The target is pyrroline-5-carboxylate reductase from Flavobacteriaceae.

Target sequence: MKVLVIGAGNMGLTYAEGMSKSKLLKKKNIMVLDKSEEKLQALHKIAHFDAFDALEDCVPKADIIFVAVKPYHAEDVFKSIQALVKPQQIIISIMQV

Starting minibinder sequence: SPFVSVETDDDDLVIEIGDNVISIDKDLRVSIRNKNSDKVKYFDGDGPPPPDPSKPKLYVILN

A model of the two together, with the target as the first chain:
Amino acid sequence: MKVLVIGAGNMGLTYAEGMSKSKLLKKKNIMVLDKSEEKLQALHKIAHFDAFDALEDCVPKADIIFVAVKPYHAEDVFKSIQALVKPQQIIISIMQV
Amino acid sequence: SPFVSVETDDDDLVIEIGDNVISIDKDLRVSIRNKNSDKVKYFDGDGPPPPDPSKPKLYVILN
Repeated sequence: MKVLVIGAGNMGLTYAEGMSKSKLLKKKNIMVLDKSEEKLQALHKIAHFDAFDALEDCVPKADIIFVAVKPYHAEDVFKSIQALVKPQQIIISIMQV
Repeated sequence: SPFVSVETDDDDLVIEIGDNVISIDKDLRVSIRNKNSDKVKYFDGDGPPPPDPSKPKLYVILN
């Protein structure tokens, strides 16, 4: 089971850190993507995740995709991954209202 | 802000997002329930219209 978290803000990191404690998920099975250079540098300091800055490098590898971005970014994320996603994948979008 | 915790119950990935609890088993079956309700929610393919088998399953959690 490989998990991708799109977005390395507070919400995305909370999900990824929590998942790193799971016995079902090994460190190499947790991927985190963010395009922000600042957030990528913070991710590289955390040994538990594979950090990515390009959707094409991680989206096809995932079984489960968490979209952990602000609602105003979510449409752009869905447009960007539309050509990369596979029918067997599960997408979980978490929106704060 | 959502309270998030992730826990394993044998073969399940369990994620708490506010009052919602998402369980994903080893076969990638998803179930969703609310901690403050005695009603169980299940979203595995429950979209109107019928699920499109050529596309991934999408679950949207509002918190």

All structures and effects described here come from computation, and none has been measured experimentally.

## Mutant 1: V6→A/L58→E

In the starting binder, V6 on the first strand rests against helical target residues G18 and M19, while L58 on the last strand contacts the target's F78 and I91. With both replaced, predicted binding is stronger, and the mutant becomes the current lead. A6 makes no lasting contact, E58 keeps only I91, and binder I15 now reaches M19. These contacts do not readily explain the gain, and neither change can be credited separately.

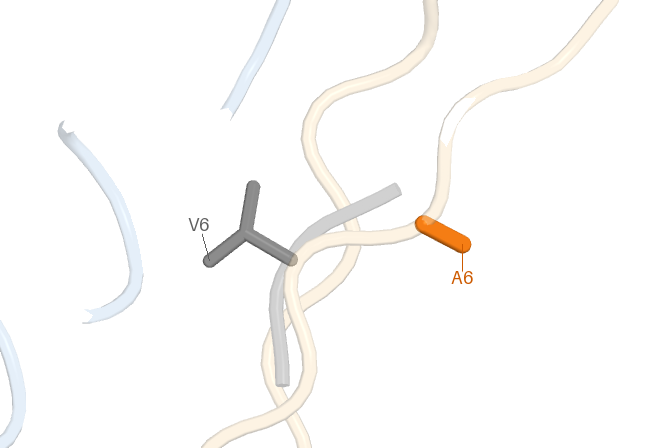
V6→A, with the old binder overlaid on the new pose and no target residue near enough to draw; close-ups show old side chains in gray, new ones in orange and target residues in blue. The close-ups each come from a single predicted structure, whose polar contacts are dashed; some don't hold up in repeat predictions, and the text doesn't count them.

## Mutant 2: D11→I/L28→F/P53→A

Binder loop residues D11 and P53 graze target L24 and P87, respectively, while L28 on the fourth strand lies against target M1, D63, I64 and I90. The mutant underperforms badly in silico, and no reliable complex emerges. A rigid ring may fit poorly at position 28, but either loop change could also be responsible.

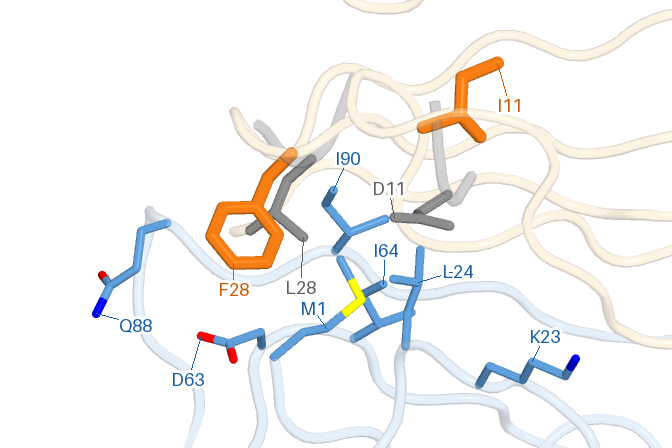
L28→F and D11→I, with target residues including M1, L24, D63, I64 and I90.

## Mutant 3: I17→V/L28→I

I17, on the binder's second strand, contacts target Y15 and I94, and L28 again starts from its site among M1, D63, I64 and I90. Predicted binding is weaker than for the current lead. V17 keeps both partners, but I28 retains only D63 and I64. Elsewhere, binder I15 gains Y15 and binder L62 loses V97. Shortening one side chain and moving the branch point of the other may loosen the hydrophobic fit.

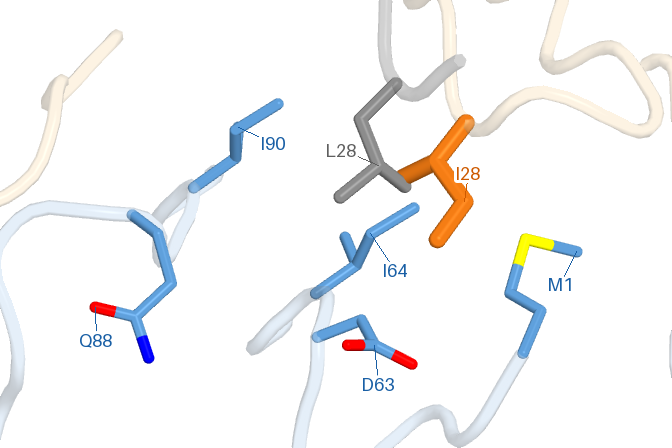
L28→I beside target M1, D63, I64, Q88 and I90.

## Mutant 4: T8→D

T8 lies on the binder's first strand and has no persistent target partner. The aspartate version outperforms the current lead in silico and replaces it. D8 also lacks a stable contact, so the benefit appears indirect. Binder E58 and N63 gain hydrogen bonds to target S93 and Y15, respectively, and binder V60 meets M95, although binder I22 loses I92. The last strand may be better seated.

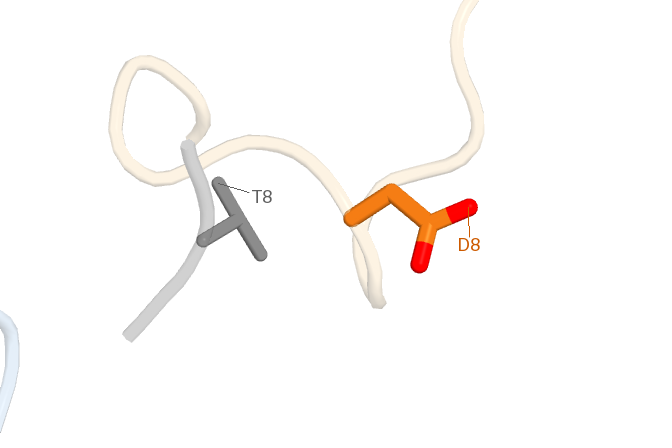
T8→D, with the old binder overlaid on the new pose and no target residue within drawing range.

## Mutant 5: P56→I/L62→I

Binder P56, in the loop entering the last strand, nestles against target V85, Q89 and I91. Farther along, L62 touches target V97. Predicted binding is much weaker, and the mutant cannot be placed with confidence. Proline restricts the backbone and may hold the strand ready to pair with the target, though L62→I could contribute to the loss.

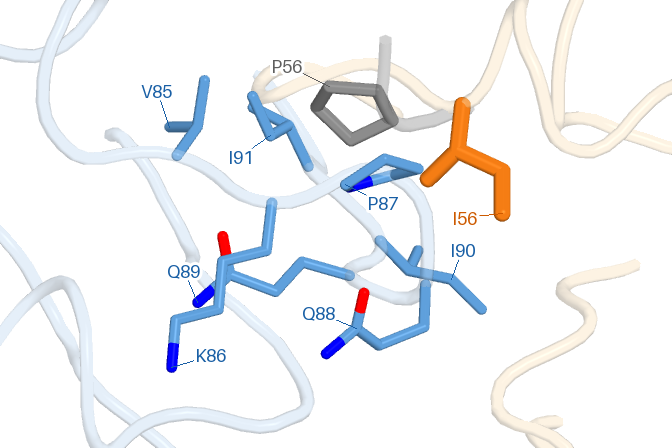
P56→I overlaid on the earlier design's pose, with target residues including V85, Q89 and I91.

## Mutant 6: I17→M/P56→I

Here the replacement of P56, which contacts target V85, Q89 and I91, accompanies a change at binder I17, next to target Y15 and I94. This pair also underperforms severely in silico, with no dependable binding mode. Sharing P56→I with mutant 5 makes the lost proline the likeliest cause, although that change is not tested alone.

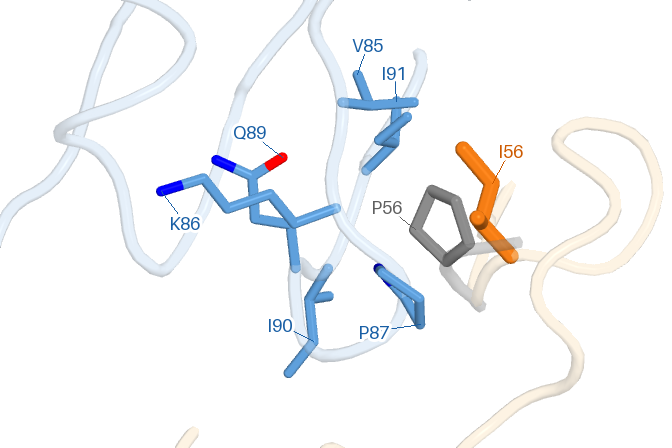
P56→I near target V85, K86, P87, Q89, I90 and I91.

## Mutant 7: G45→Q

G45 sits in a binder loop without any regular target contact. Predicted binding is essentially unchanged, and the current lead stays. Q45 finds no partner either, so the added side chain probably has little bearing on the interface.

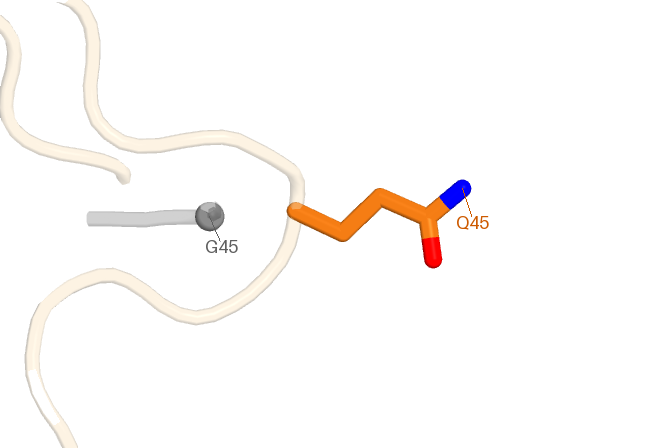
G45→Q, with the old binder overlaid on the new pose and no target residue close enough to show.

## Mutant 8: L13→Y

L13, on the binder's second strand, fits among target M1, M19 and L25. Tyrosine makes predicted binding far weaker and leaves no credible arrangement of the two chains. This nonpolar site probably lacks room for the ring, or a hydrogen-bond partner for its hydroxyl.

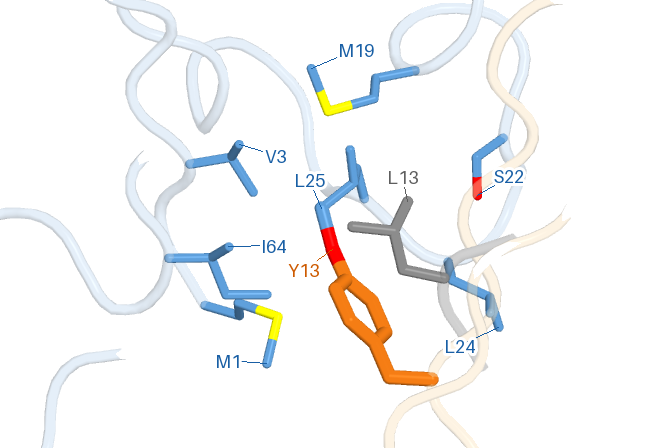
L13→Y among target residues including M1, M19, L24, L25 and I64.

## Mutant 9: V30→T/E58→R

V30, on the binder's fourth strand, leans on target I90, while E58 contacts target I91 and hydrogen-bonds to S93. In silico, the mutant underperforms by a wide margin. T30 only brushes I90, and R58 trades its former partners for I90. Binder V60 and L62 lose M95 and V97, despite new contacts for binder I22 and P56. A polar group facing I90 and a disturbed last strand are both plausible costs.

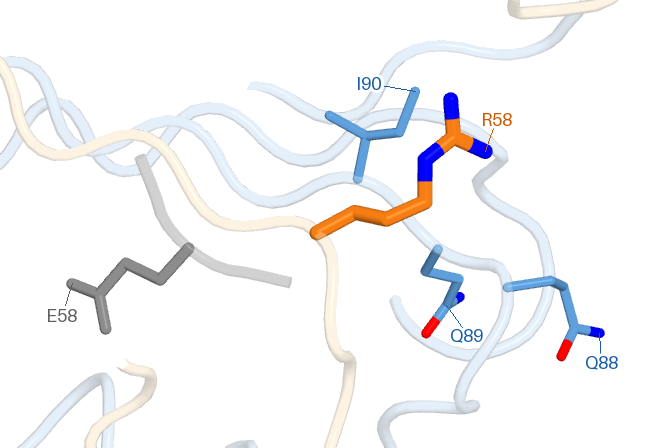
E58→R near target Q88, Q89 and I90, with the old binder overlaid on the new pose.

## Mutant 10: K26→F/E58→I

Binder loop residue K26 makes glancing contact with target M1, and E58 engages target I91 and S93. Predicted binding falls well below that of the current lead. F26 settles against target L24 and I58 against F78 and I91, but the hydrogen bond to S93 is gone. The added hydrophobic contact does not make up for whatever the two charged residues provide.

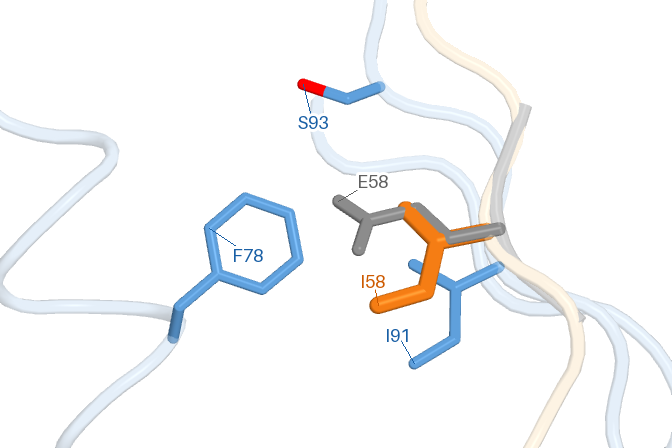
E58→I beside target F78, I91 and S93.

## Mutant 11: E16→R/F43→R/Y59→F

On the binder's strands, E16 skims target Y15, F43 has no consistent partner, and Y59 contacts target I90 while forming backbone hydrogen bonds with I91 and S93. The combination outperforms the current lead in silico and is carried forward.

Neither arginine engages the target steadily, and F59 preserves the tyrosine's interactions. Binder D8 gains L24 and binder I22 regains I92, while binder L13 loses M19, L28 loses I64 and E58 loses its hydrogen bond to S93. Removing a hydroxyl may suit the nonpolar surroundings of I90, but the arginines could matter indirectly.

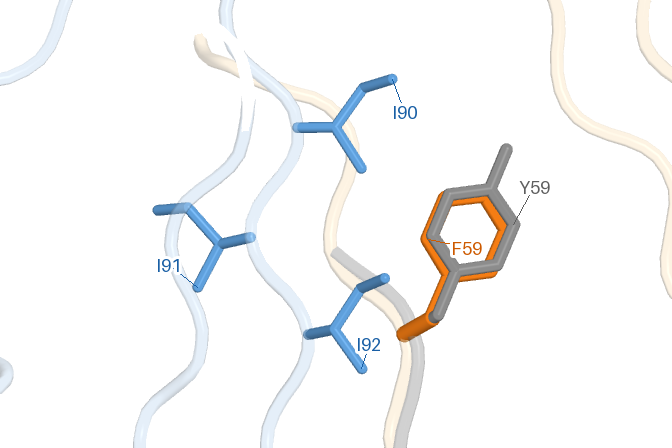
Y59→F against target I90, I91 and I92.

## Mutant 12: L28→E

In the current lead, binder L28 touches target D63 and I90. Glutamate gives weaker predicted binding. E28 loses I90 and brings its negative charge close to that of D63, so lost hydrophobic contact and repulsion probably both contribute.

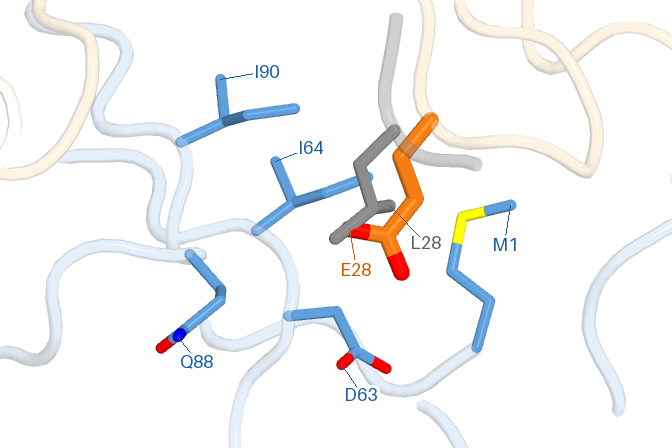
L28→E near target M1, D63, I64, Q88 and I90.

## Mutant 13: L28→E/I61→F

The same replacement of L28, beside target D63 and I90, is joined by a change at binder I61, whose backbone hydrogen-bonds to target S93 and M95. This time predicted binding is stronger, and both changes enter the current lead.

F61 keeps the backbone bonds and lays its ring against target I92. Binder I17 also gains I92 and binder V4 gains M19, while binder I22 loses I92 and N63 loses a hydrogen bond to Q96. Comparison with mutant 12 assigns the gain to I61→F, probably through better coverage of the target's hydrophobic strand. E28 still faces the like charge of D63.

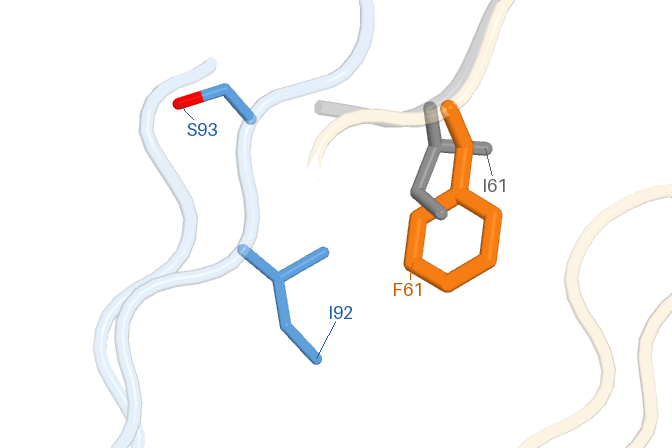
I61→F beside target I92 and S93.

## Mutant 14: P53→V/L62→Q

Binder P53 lightly touches target P87, and L62 rests on target V97. The mutant underperforms the current lead in silico. Both new residues keep those contacts, and binder V60 gains S93, so the contacts alone do not explain the decline. A polar amide may suit V97 less well than leucine, or the loop may lose useful rigidity.

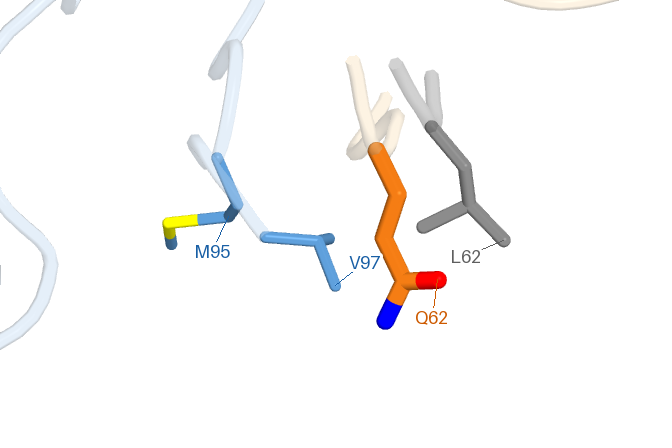
L62→Q next to target M95 and V97.

## Mutant 15: E58→L

Binder E58 now lies against target F78 and I91. Restoring the original leucine weakens predicted binding, although L58 touches the same residues. Binder L13 gains M19 and binder I15 and I17 gain Y15, but on the first strand V4 loses M19, A6 its backbone hydrogen bond to G18, and D8 its contact with L24. Glutamate may therefore help through the binder's overall placement. The result also supports a role for L58→E in mutant 1.

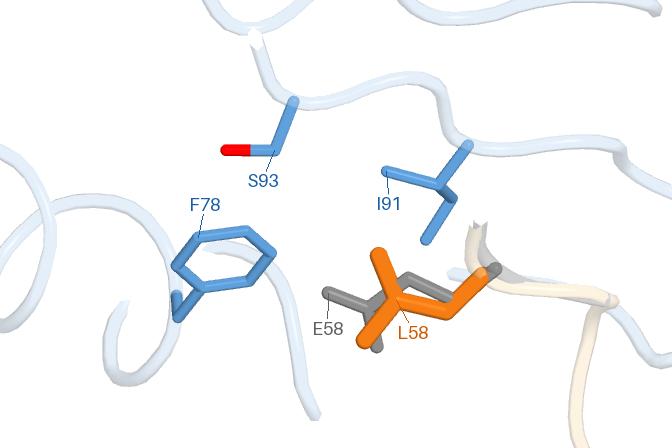
E58→L beside target F78, I91 and S93.

## Mutant 16: I17→F/L62→Q

Binder I17 sits among target F66, I92 and I94, and L62 contacts target V97. Predicted binding is much weaker. F17 retains only I94, Q62 leaves V97 and merely grazes M95, and the same first-strand contacts disappear as in mutant 15. Since L62→Q accompanies a smaller decline in mutant 14, the ring at position 17 probably adds a penalty, perhaps by crowding its site.

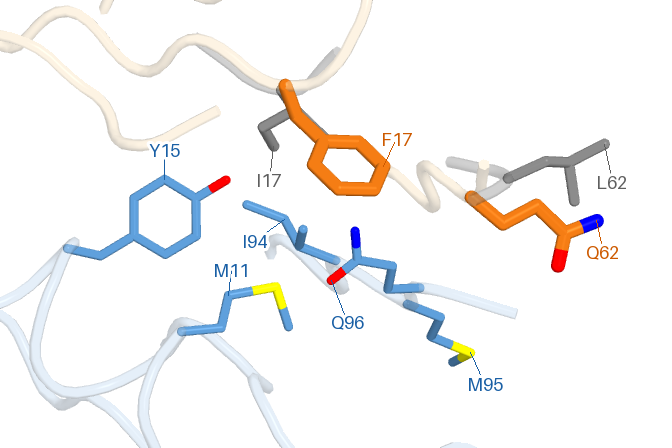
I17→F and L62→Q near target M11, Y15, I94, M95 and Q96, with the old binder overlaid on the new pose.

## Mutant 17: I17→L/E58→D/F59→M

Binder I17 contacts target F66, I92 and I94, E58 contacts F78 and I91, and F59 touches I90 while its backbone pairs with I91 and S93. The mutant underperforms heavily in silico, and the binder shifts position. L17 keeps only I94, and first-strand contacts rearrange. D58 forms the backbone bonds to Q89 and I91 previously made by binder K57, while M59 takes over F78 and I91. The last strand thus appears to slip by one residue, though no single change can be blamed.

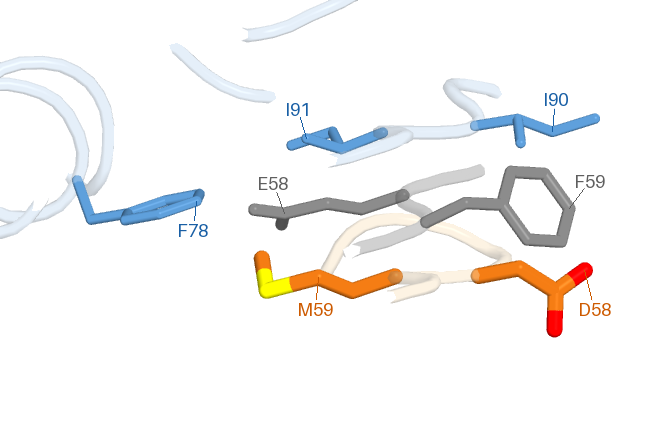
F59→M and E58→D near target F78, I90 and I91, with the old binder overlaid on the new pose.

## Mutant 18: K57→L

K57 begins the binder's last strand, with backbone hydrogen bonds to target Q89 and I91. With leucine, predicted binding is far weaker and no trustworthy pose is found. Leucine could form the same bonds, so the contacts do not explain this. Lysine's charge may help set the strand's alignment.

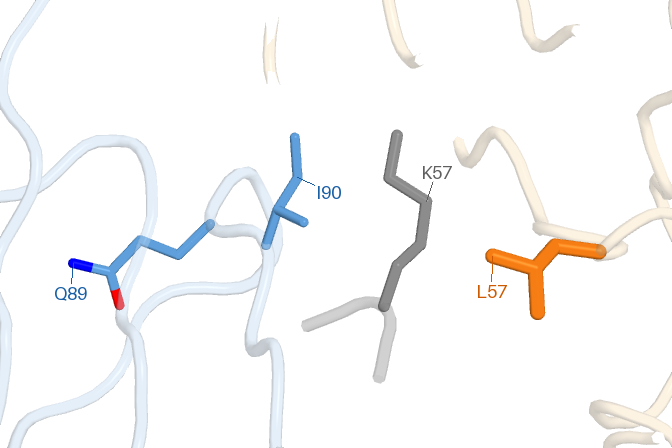
K57→L overlaid on the earlier design's pose, beside target Q89 and I90.

## The resulting design

The best design is mutant 13, carrying V6→A/T8→D/E16→R/L28→E/F43→R/L58→E/Y59→F/I61→F. Its interface is modelled with confidence, and its predicted binding is far stronger than that of the starting binder.

Final sequence: SPFVSAEDDDDDLVIRIGDNVISIDKDERVSIRNKNSDKVKYRDGDGPPPPDPSKPKEFVFLN

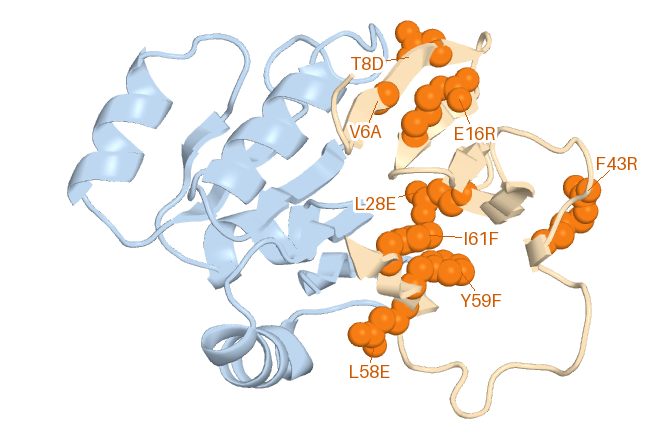
The whole final complex, with the target pale blue, the binder pale orange and side chains that differ from the start as orange spheres.

## What the predictions favor

The predictions favor a binder strand that pairs with the target from Q89 to V97, through the backbones of binder positions 57, 59, 61 and 63. Phenylalanine at 61 covers target I92 and is the clearest direct improvement. Phenylalanine at 59 against I90, leucine at 62 against V97 and proline at 56 also appear suitable, although none is tested alone. Lysine is favored over leucine at 57, and glutamate over leucine at 58, despite its hydrophobic neighbors.

Around this strand, the models favor aliphatic side chains: binder L13 against target M1 and L25, I15 and I17 against F66, I17 also against I92 and I94, and I24 and V30 against I90. Aspartate is preferred to threonine at binder position 8, where it ultimately hydrogen-bonds to target S22 and the backbone of K23.

The changes to avoid are tyrosine at 13, leucine at 57 or 58 and, less certainly, replacements of I17 or P56, or polar residues at 30 and 62. A negative charge facing target D63 is also disfavored on its own, so restoring L28 alongside F61 is a reasonable but untested next step.